Side-chain replacements in a minibinder against GlmU

A loop tryptophan is the most distinctive residue of this site on the bacterial bifunctional protein GlmU. Neighbouring loop residues add phenylalanines, prolines, a leucine and both kinds of charge, and the binder facing them is a helical design of 92 residues. All structures and outcomes here come from computation, and none has been measured in the lab.

Target sequence: MAADSITALVLAAGKGVRMKSDLPKVLHPILGRPMVRYVIDTVRSVGADPVHVVVGFGKDRLIEALRDDGALFVEQLEQLGTGHAAQCFARACPTPPAHLLVVCGDTPLLSRDTLRTMVETHLRERPACTMMTLDMAEPGGYGRILRDRDGNVTEIREAKDCSDDQKKIREVNLAIYLFDGPALYERLFKLTNRNNQKEYYLTDVVGMLTADGKRVLAIKERDERSTLGINSRADLAMVGDILRRQVLERHMAAGVTILDPGQTWIEPGVKIGAETVIWPGTTLTGTTAIGSRAIIGPQTMISDSNIGDAAVVRFSVVDRTTVRSGTSLPPFTNNSGNEPA

Starting binder: GMTLNEIMEELYEEFGEEIEEILEEYGLEQFANSPRNLATMLAYVLREGGGFAEVAKRILERYDELLDEVEDPNDPDAQFIRRAIRYFLERV

Predicted starting complex, target first:
Amino acid sequence: MAADSITALVLAAGKGVRMKSDLPKVLHPILGRPMVRYVIDTVRSVGADPVHVVVGFGKDRLIEALRDDGALFVEQLEQLGTGHAAQCFARACPTPPAHLLVVCGDTPLLSRDTLRTMVETHLRERPACTMMTLDMAEPGGYGRILRDRDGNVTEIREAKDCSDDQKKIREVNLAIYLFDGPALYERLFKLTNRNNQKEYYLTDVVGMLTADGKRVLAIKERDERSTLGINSRADLAMVGDILRRQVLERHMAAGVTILDPGQTWIEPGVKIGAETVIWPGTTLTGTTAIGSRAIIGPQTMISDSNIGDAAVVRFSVVDRTTVRSGTSLPPFTNNSGNEPA
Amino acid sequence: GMTLNEIMEELYEEFGEEIEEILEEYGLEQFANSPRNLATMLAYVLREGGGFAEVAKRILERYDELLDEVEDPNDPDAQFIRRAIRYFLERV
């Protein structure tokens, strides 16, 4: 196993009770893509391979939804905490990876840049653990970072176990860790469940490491929005709007004119050539590819279709078909049923 | 200052017959249900370049003038409409 290899563990076993749904929380779509897919893509972007997904509630649906992704699965049949999820991984993979990146499947805005900095720092400094933190205005239920008088991280305390004074701490744990694999494995099965939730907390490993004189580093995320976890349908809508705007910004930076970003919906998989103009009330979904210098909209929906260079598509519904370069579709066209290219 | 709905009322007072004729000719009645959408529909007609293009241009020019009287210049809809109208009138 290479000294710089990183295995990812994505925690996705929970039910997400506040979603009020039989669908596992991490499968709820954002811009047409399951929430967990954003997280998996992000950990891969920083070089993590293989990726293991911890499944529990609704596991068959999650495994089926990700069957062509190439992810490996770890079953956590009882919800006994994040440390228990890591124990399930370690039982399935008894040889410790060189480095284990642990993230939650419900943080689709996780910053690639911050995660990359975390990975680079970890591989350079070789601590027993590097973790991601944030100074949060309203810490809520997030775990708090405890530090000694010299500023060193000593413990992560779960919100439910904090004293009233500890709850006032604004630096919070984002539940993103990069562990030295052997150091984690030496301590993982020493975890106890003697806490208010009667769970095995992965965060307790940080305290074990510091008590043993091992180095723990913290990387501070600066963008509070990139750390948003999704726990409710309201959170889903809020995060979805942020992601929608990010997609639009990427296209505009690439030379696409979007006349009304507020009335425009473009899913992440859509490709649009430079100099294309998107009119208000336009929805672009799926695998749609649009060429350069096209005029799209207003009030137009395009799904899984190929739109050629300089094509004009207005007031129309276009689904699973091809509009050739230079074609002006009549307004109020409804083309459906042909395969996209 | 005027609200966007008051600006639309003024436009319909000045150009009501023309607006109704344009919307009927292009089948756009159902889409012209707000200040933003009216601007978009007229811009579409202008860019089509048909017999109503010059009338649509005049209406858009007046709409832009009336936006100088808008009650809240920082209203997001008013700001969008002004930017959109000026984009379409500059002829790209």
């Amino acid at each position: 196993m290479a000294a710089d290899s990183i295995t990812a563990l994505v925690l996705a076993a929970g039910k997400g009770v506040r979603m009020k749904s039989d669908l596992p929380k991490v499968l709820h779509p954002i811009l047409g893509r399951p929430m967990v897919r954003y997280v998996i893509d992000t950990v891969r972007s920083v070089g993590a391979d293989p990726v293991h997904v911890v499944v529990g509630f609704g596991k068959d649906r999650l495994i089926e939804a990700l069957r062509d992704d190439g992810a490996l699965f770890v079953e956590q049949l009882e919800q006994l905490g994040t440390g228990h999820a890591a124990q399930c991984f370690a039982r399935a993979c008894p040889t410790p990876p060189a480095h284990l990146l642990v993230v939650c499947g419900d943080t689709p805005l996780l910053s690639r840049d911050t995660l990359r900095t975390m990975v680079e720092t970890h591989l350079r400094e070789r601590p027993a653990c590097t973790m991601m933190t944030l100074d949060m205005a309203e810490p809520g239920g997030y775990g708090r970072i405890l530090r000694d008088r010299d500023g060193n991280v000593t413990e992560i305390r779960e919100a439910k176990d904090c004293s009233d004074d500890q709850k006032k701490i604004r630096e919070v744990n984002l539940a993103i860790y990069l562990f030295d694999g052997p150091a984690l494995y030496e301590r993982l099965f020493k975890l106890t469940n003697r806490n208010n939730q009667k769970e095995y907390y992965l965060t307790d490993v940080v305290g074990m490491l510091t008590a043993d004189g091992k180095r723990v580093l913290a990387i501070k995320e600066r963008d509070e929005r990139s750390t948003l976890g999704i726990n409710s349908r309201a959170d889903l809508a809020m995060v979805g709007d942020i992601l929608r705007r990010q997609v639009l910004e990427r296209h505009m930076a690439a030379g696409v004119t979007i006349l009304d970003p507020g009335q425009t919906w473009i899913e992440p998989g859509v490709k649009i050539g430079a100099e294309t103009v998107i009119w208000p009330g336009t929805t672009l979904t799926g695998t749609t590819a649009i060429g350069s210098r096209a005029i799209i909209g207003p009030q137009t929906m395009i799904s899984d279709s190929n739109i050629g260079d300089a094509a004009v598509v207005r007031f129309s519904v276009v689904d699973r078909t091809t509009v050739r370069s230079g074609t002006s579709l009549p307004p109020f066209t409804n083309n459906s049923g042909n395969e996209p290219a | 200052g005027m609200t966007l709905n008051e600006i639309m009322e003024e436009l319909y007072e000045e150009f009501g017959e023309e607006i109704e004729e344009i919307l009927e000719e292009y089948g756009l009645e159902q889409f012209a249900n707000s200040p933003r959408n009216l601007a978009t529909m007229l811009a579409y007609v202008l860019r089509e370049g048909g017999g109503f293009a010059e009338v649509a241009k005049r209406i858009l020019e007046r709409y832009d003038e009336l936006l100088d009287e808008v009650e809240d210049p920082n209203d997001p809809d008013a700001q969008f409409i002004r930017r959109a109208i000026r984009y379409f009138l500059e002829r790209v």

In the starting model, the binder's helix 2 rests A43 and R47 against that tryptophan, target W279. From the same helix, R36 pairs with target D260, T40 meets target P280 and P298, M41 touches target F315, and Y44 lies against target R314 and F315. Binder loop residues L28 and F31 also gather around F315, while helix 4 brings F80, Y87 and F88 to the patch formed by target L259, D260 and W279. Each variant is made from the incumbent, meaning the best design so far, and compared with it.

1. R47E reverses the charge of a helix 2 residue that leans on target W279. The replacement is predicted to improve binding, and the variant becomes the incumbent. E47 keeps the tryptophan contact and forms a salt bridge with target R314, while binder F80 picks up target L259. The likely benefit is that an attraction to R314 takes the place of a like charge nearby.

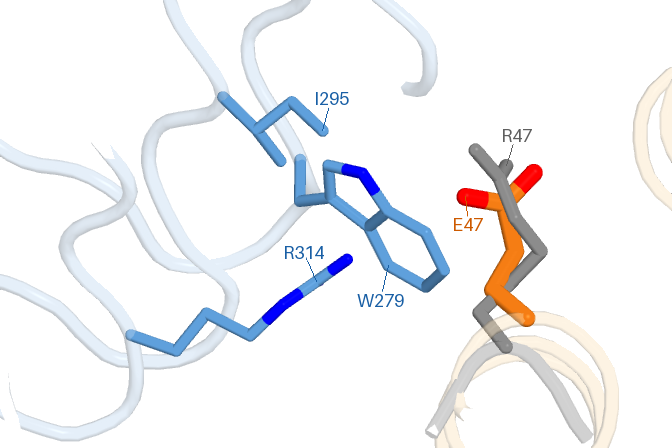
R47E beside target W279, I295 and R314, with the old side chain in gray, the new one in orange and target residues in blue. Throughout, dashed lines are the polar contacts of just the one model drawn; a bond that most other predictions lack is treated as absent in the text.

2. F31M puts a flexible thioether in place of the binder loop's ring, which lies against target Q299, F315 and F332. This is predicted to be severely damaging, so F31 stays. The variant has no reliable modelled placement on the target. Methionine is hydrophobic but offers no flat face, which may matter beside the target's aromatic rings.

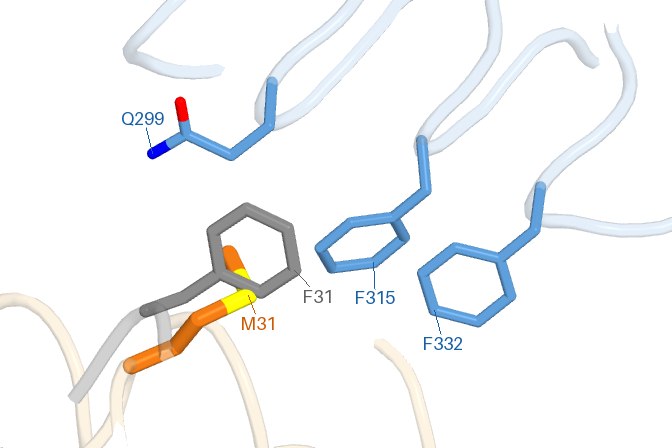
F31M with target Q299, F315 and F332.

3. F31L and N33L come together in the binder loop, where F31 touches target Q299, F315 and F332 and N33 has no consistent partner. The pair is predicted to impair binding greatly and is dropped. No dependable complex emerges. Loss of the ring is a plausible cause, but N33L could also disturb the loop, and the effects cannot be separated.

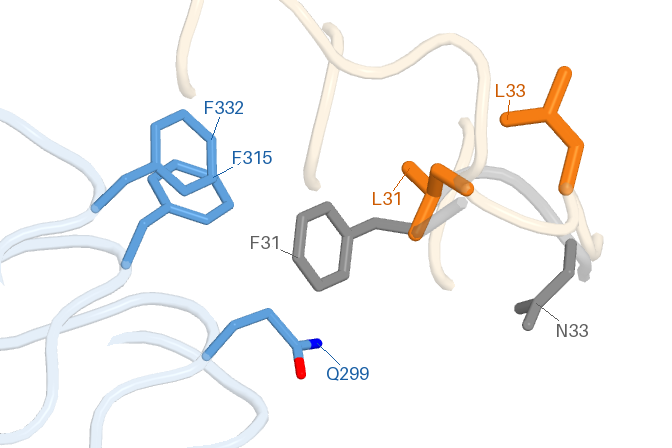
F31L and N33L, overlaid on the earlier design's pose, near target Q299, F315 and F332.

4. R36I places a branched hydrocarbon on helix 2, where arginine forms a salt bridge with target D260. Binding is predicted to be badly impaired, and the incumbent stands. The binder's position becomes uncertain. Isoleucine has neither the charge nor the reach of arginine, so it probably leaves the aspartate without a partner.

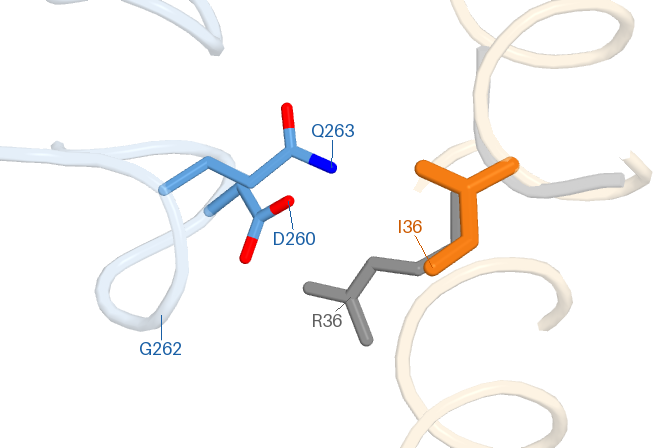
R36I next to target D260, G262 and Q263.

5. A43S and E48L alter helix 2, where A43 sits against target W279 and E48 only grazes target R314. Together they are predicted to be damaging, and neither is kept. The modelled arrangement is too uncertain to supply new contacts. A hydroxyl may suit the tryptophan's surface poorly, or removing a negative charge near R314 may be the cost.

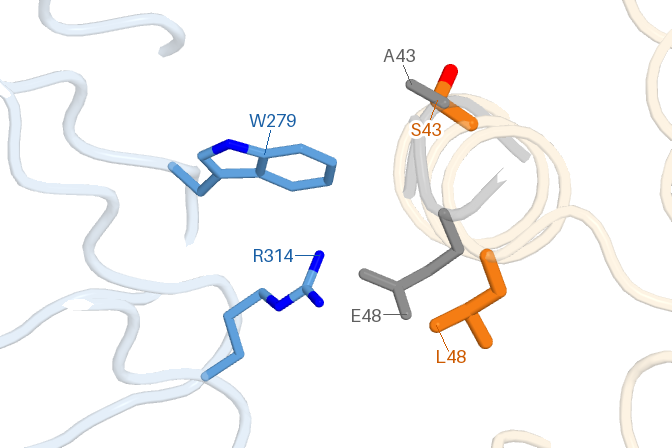
A43S and E48L with target W279 and R314.

6. D64E on helix 3 and A84L on helix 4 change binder residues that have no lasting contact with the target. This variant is predicted to be highly advantageous, and both replacements enter the incumbent. L84 now reaches target L259, whereas E64 still has no steady partner. Added hydrophobic packing between the leucines is the likelier explanation, although neither replacement is tested alone. The gain comes even though binder E47 loses its salt bridge to R314 and binder F80 loses its contact with L259.

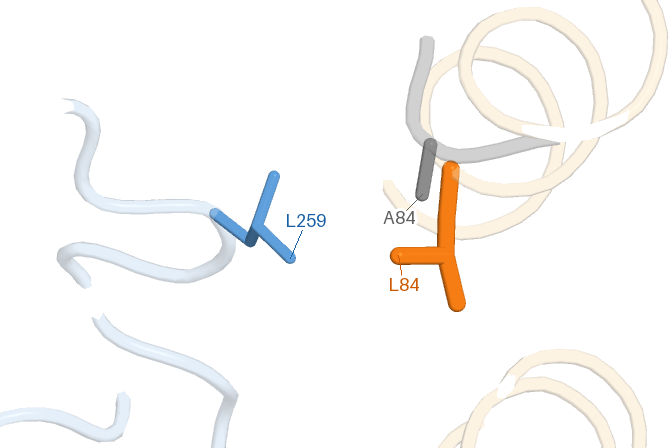
A84L and target L259.

7. M41W brings a bulky indole to the helix 2 position that touches target F315. The prediction is heavy damage to binding, so methionine remains. No trustworthy pose is found, and a reasonable guess is that the space beside F315 fits a slim, flexible chain but not a rigid double ring.

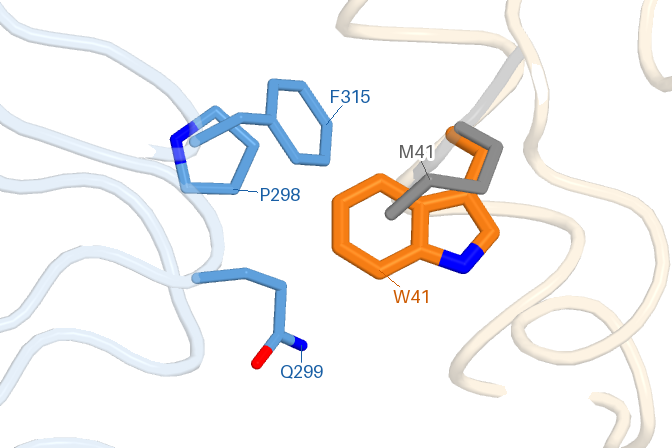
M41W among target P298, Q299 and F315.

8. A43R swaps the helix 2 methyl group facing target W279 for a long, charged side chain. It is predicted to impair binding sharply and is not carried forward. The binder shifts, with R43 lying against target L259 instead. Binder F31 loses target F332, T40 loses target P298, and M41 loses target F315. Arginine apparently cannot be accommodated at W279 without displacing the rest of the interface.

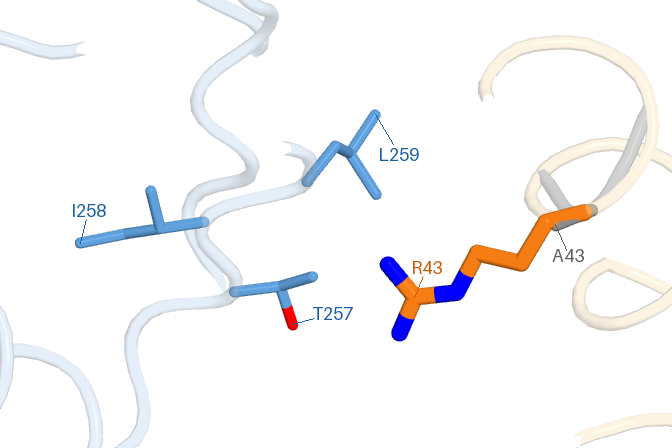
A43R near target T257, I258 and L259, with the old binder superimposed on the new pose.

9. F31R introduces arginine where the binder's loop phenylalanine meets target Q299, F315 and F332. The replacement is predicted to be tolerated, with no real gain, so the incumbent keeps F31. R31 preserves those contacts and adds a hydrogen bond to Q299. Elsewhere, binder R36 reaches target Q263 and binder F80 reaches target P280. The flat guanidinium group may lie against aromatic rings much as phenylalanine does, which methionine and leucine cannot imitate.

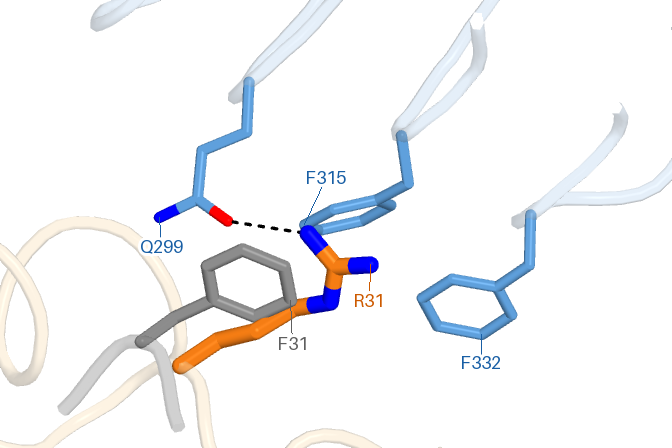
F31R with target Q299, F315 and F332.

10. F80L trims the helix 4 ring that rests against target D260. Predicted binding is essentially unchanged, and so is the incumbent. L80 touches the same aspartate, which suggests that aromatic character adds little here.

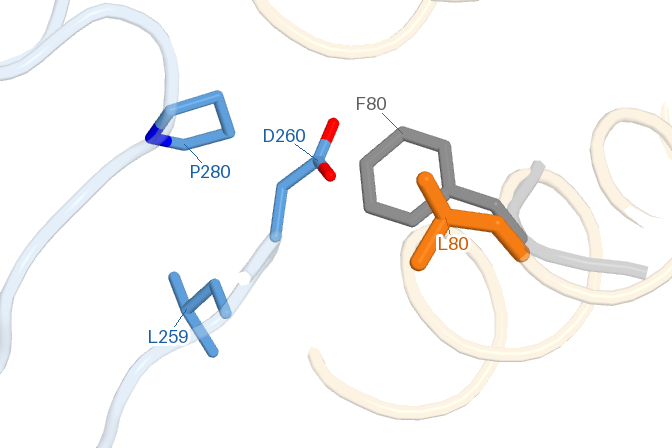
F80L beside target L259, D260 and P280.

11. M41R puts a positive charge where the helix 2 methionine contacts target F315. This is predicted to be very damaging, and the variant is set aside. It cannot be placed on the target with confidence. Burying a charge here is probably costly, and together with M41W the result points to a need for both modest size and nonpolar character.

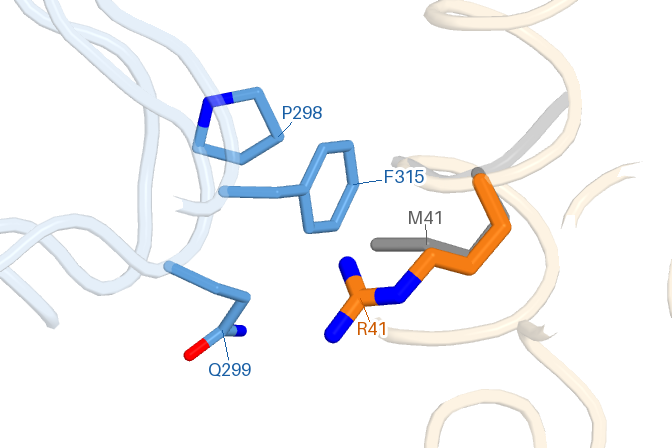
M41R among target P298, Q299 and F315.

12. F80A cuts the helix 4 side chain next to target D260 down to a methyl group. The change is predicted to be advantageous and joins the incumbent. A80 scarcely reaches D260, but other binder residues gain contacts: R36 with target Q263, L84 with target P280, and Y87 with target T257. Removing hydrophobic bulk beside the aspartate may let the binder settle closer, in a way that leucine is still too large to allow.

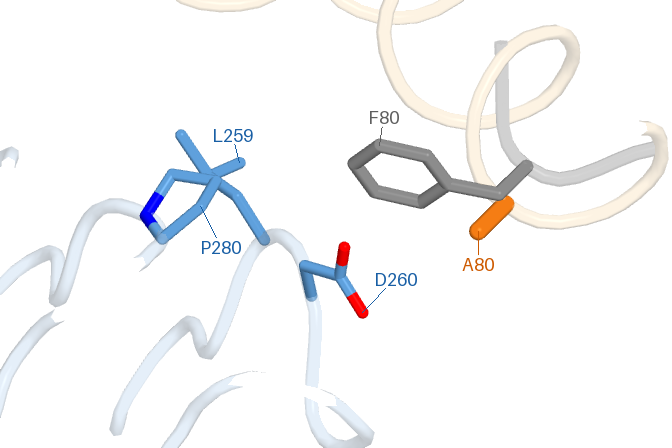
F80A beside target L259, D260 and P280.

13. R36Q and Y44N put neutral amides on helix 2. In the incumbent, R36 pairs with target D260 and touches Q263, while Y44 spans target W279, R314 and F315. The combination is predicted to impair binding severely and is discarded. No convincing bound arrangement remains. Giving up a salt bridge and a broad aromatic surface could explain this, though the share of each is unknown.

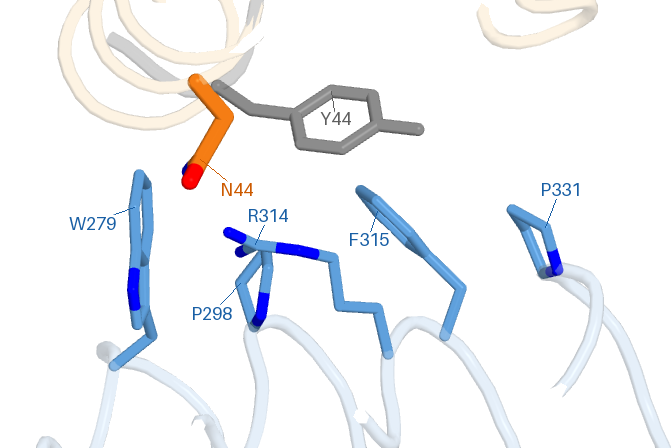
Y44N, with the variant overlaid on the earlier design's pose, amid target W279, P298, R314, F315 and P331.

14. F31R and A43L change the loop residue touching target Q299, F315 and F332 and the helix 2 residue touching target W279. The pair is predicted to be neutral, leaving the incumbent in place. R31 again keeps the loop's contacts and hydrogen-bonds to Q299, and L43 stays on W279. Position 43 thus seems to have room for a larger nonpolar group, so arginine's trouble there is more likely its charge or length.

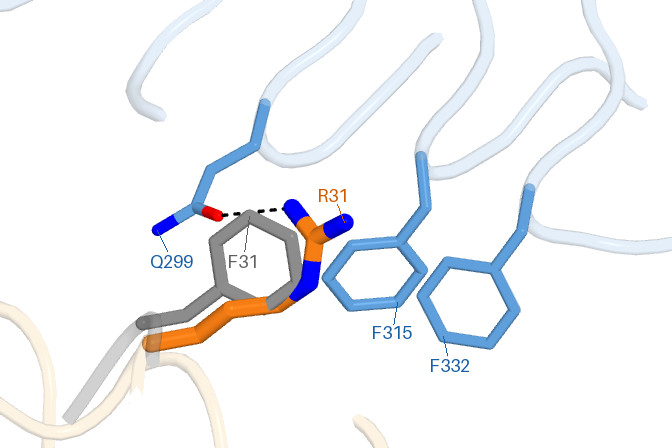
F31R, from the paired variant, with target Q299, F315 and F332.

15. F88V shrinks a helix 4 residue that contacts target L259 and W279. Valine is predicted to be tolerated without benefit, and F88 is retained. V88 touches only W279. Binder E47 regains its salt bridge with target R314, while Y44 loses target W279, L84 loses target P280, and Y87 loses target T257. The restored charge pair may offset the thinner packing.

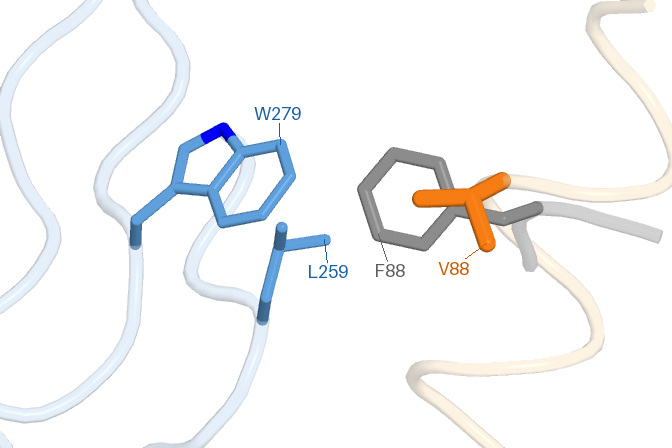
F88V with target L259 and W279.

16. L84K places lysine on helix 4, where leucine nestles against target L259 and P280. The replacement is predicted to impair binding, so L84 stays. K84 gives up those contacts for a salt bridge with target D260, and binder N37 gains a hydrogen bond to target Q263. These polar interactions, which compete with water, apparently do not repay the lost hydrophobic packing.

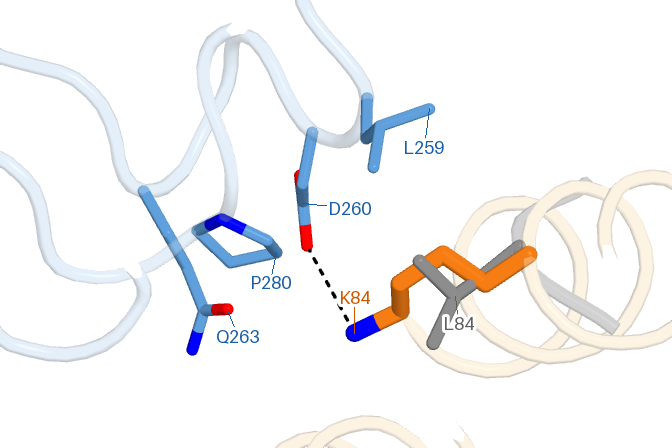
L84K near target L259, D260, Q263 and P280.

The best design overall is variant 12, which carries R47E, D64E, F80A and A84L and is predicted to bind far better than the start.

Final binder: GMTLNEIMEELYEEFGEEIEEILEEYGLEQFANSPRNLATMLAYVLEEGGGFAEVAKRILERYEELLDEVEDPNDPDAQAIRRLIRYFLERV

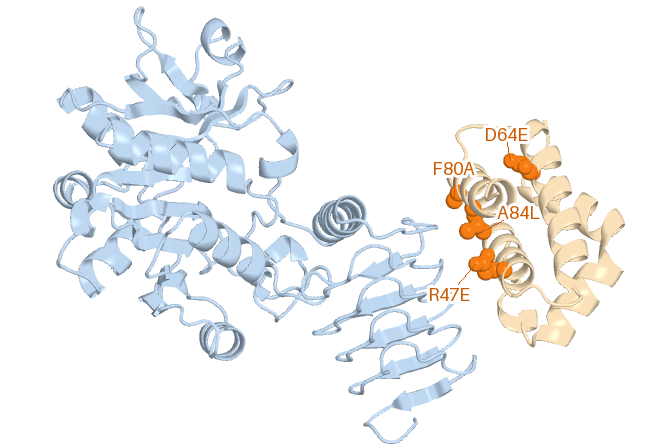
The final complex, with the target in pale blue, the binder in pale orange and side chains that differ from the start as orange spheres.

The predictions favor a binder that covers the target's hydrophobic loop residues and complements the charges beside them. Around target F315, that means methionine at binder position 41 and a flat group, phenylalanine or arginine, at 31. At target W279, it means a nonpolar residue at 43 and glutamate rather than arginine at 47, although the glutamate's bridge to target R314 comes and goes. Target L259 is best served by leucine at 84, and target D260 by arginine at 36 with a small residue at 80. Binder L28, T40, Y44 and Y87 also line the modelled interface but are never varied alone, while position 88 accepts phenylalanine or valine.

The predictions disfavor tryptophan or arginine at 41, arginine at 43, methionine and possibly leucine at 31, removing the arginine at 36, and trading the hydrophobic contact at 84 for a salt bridge.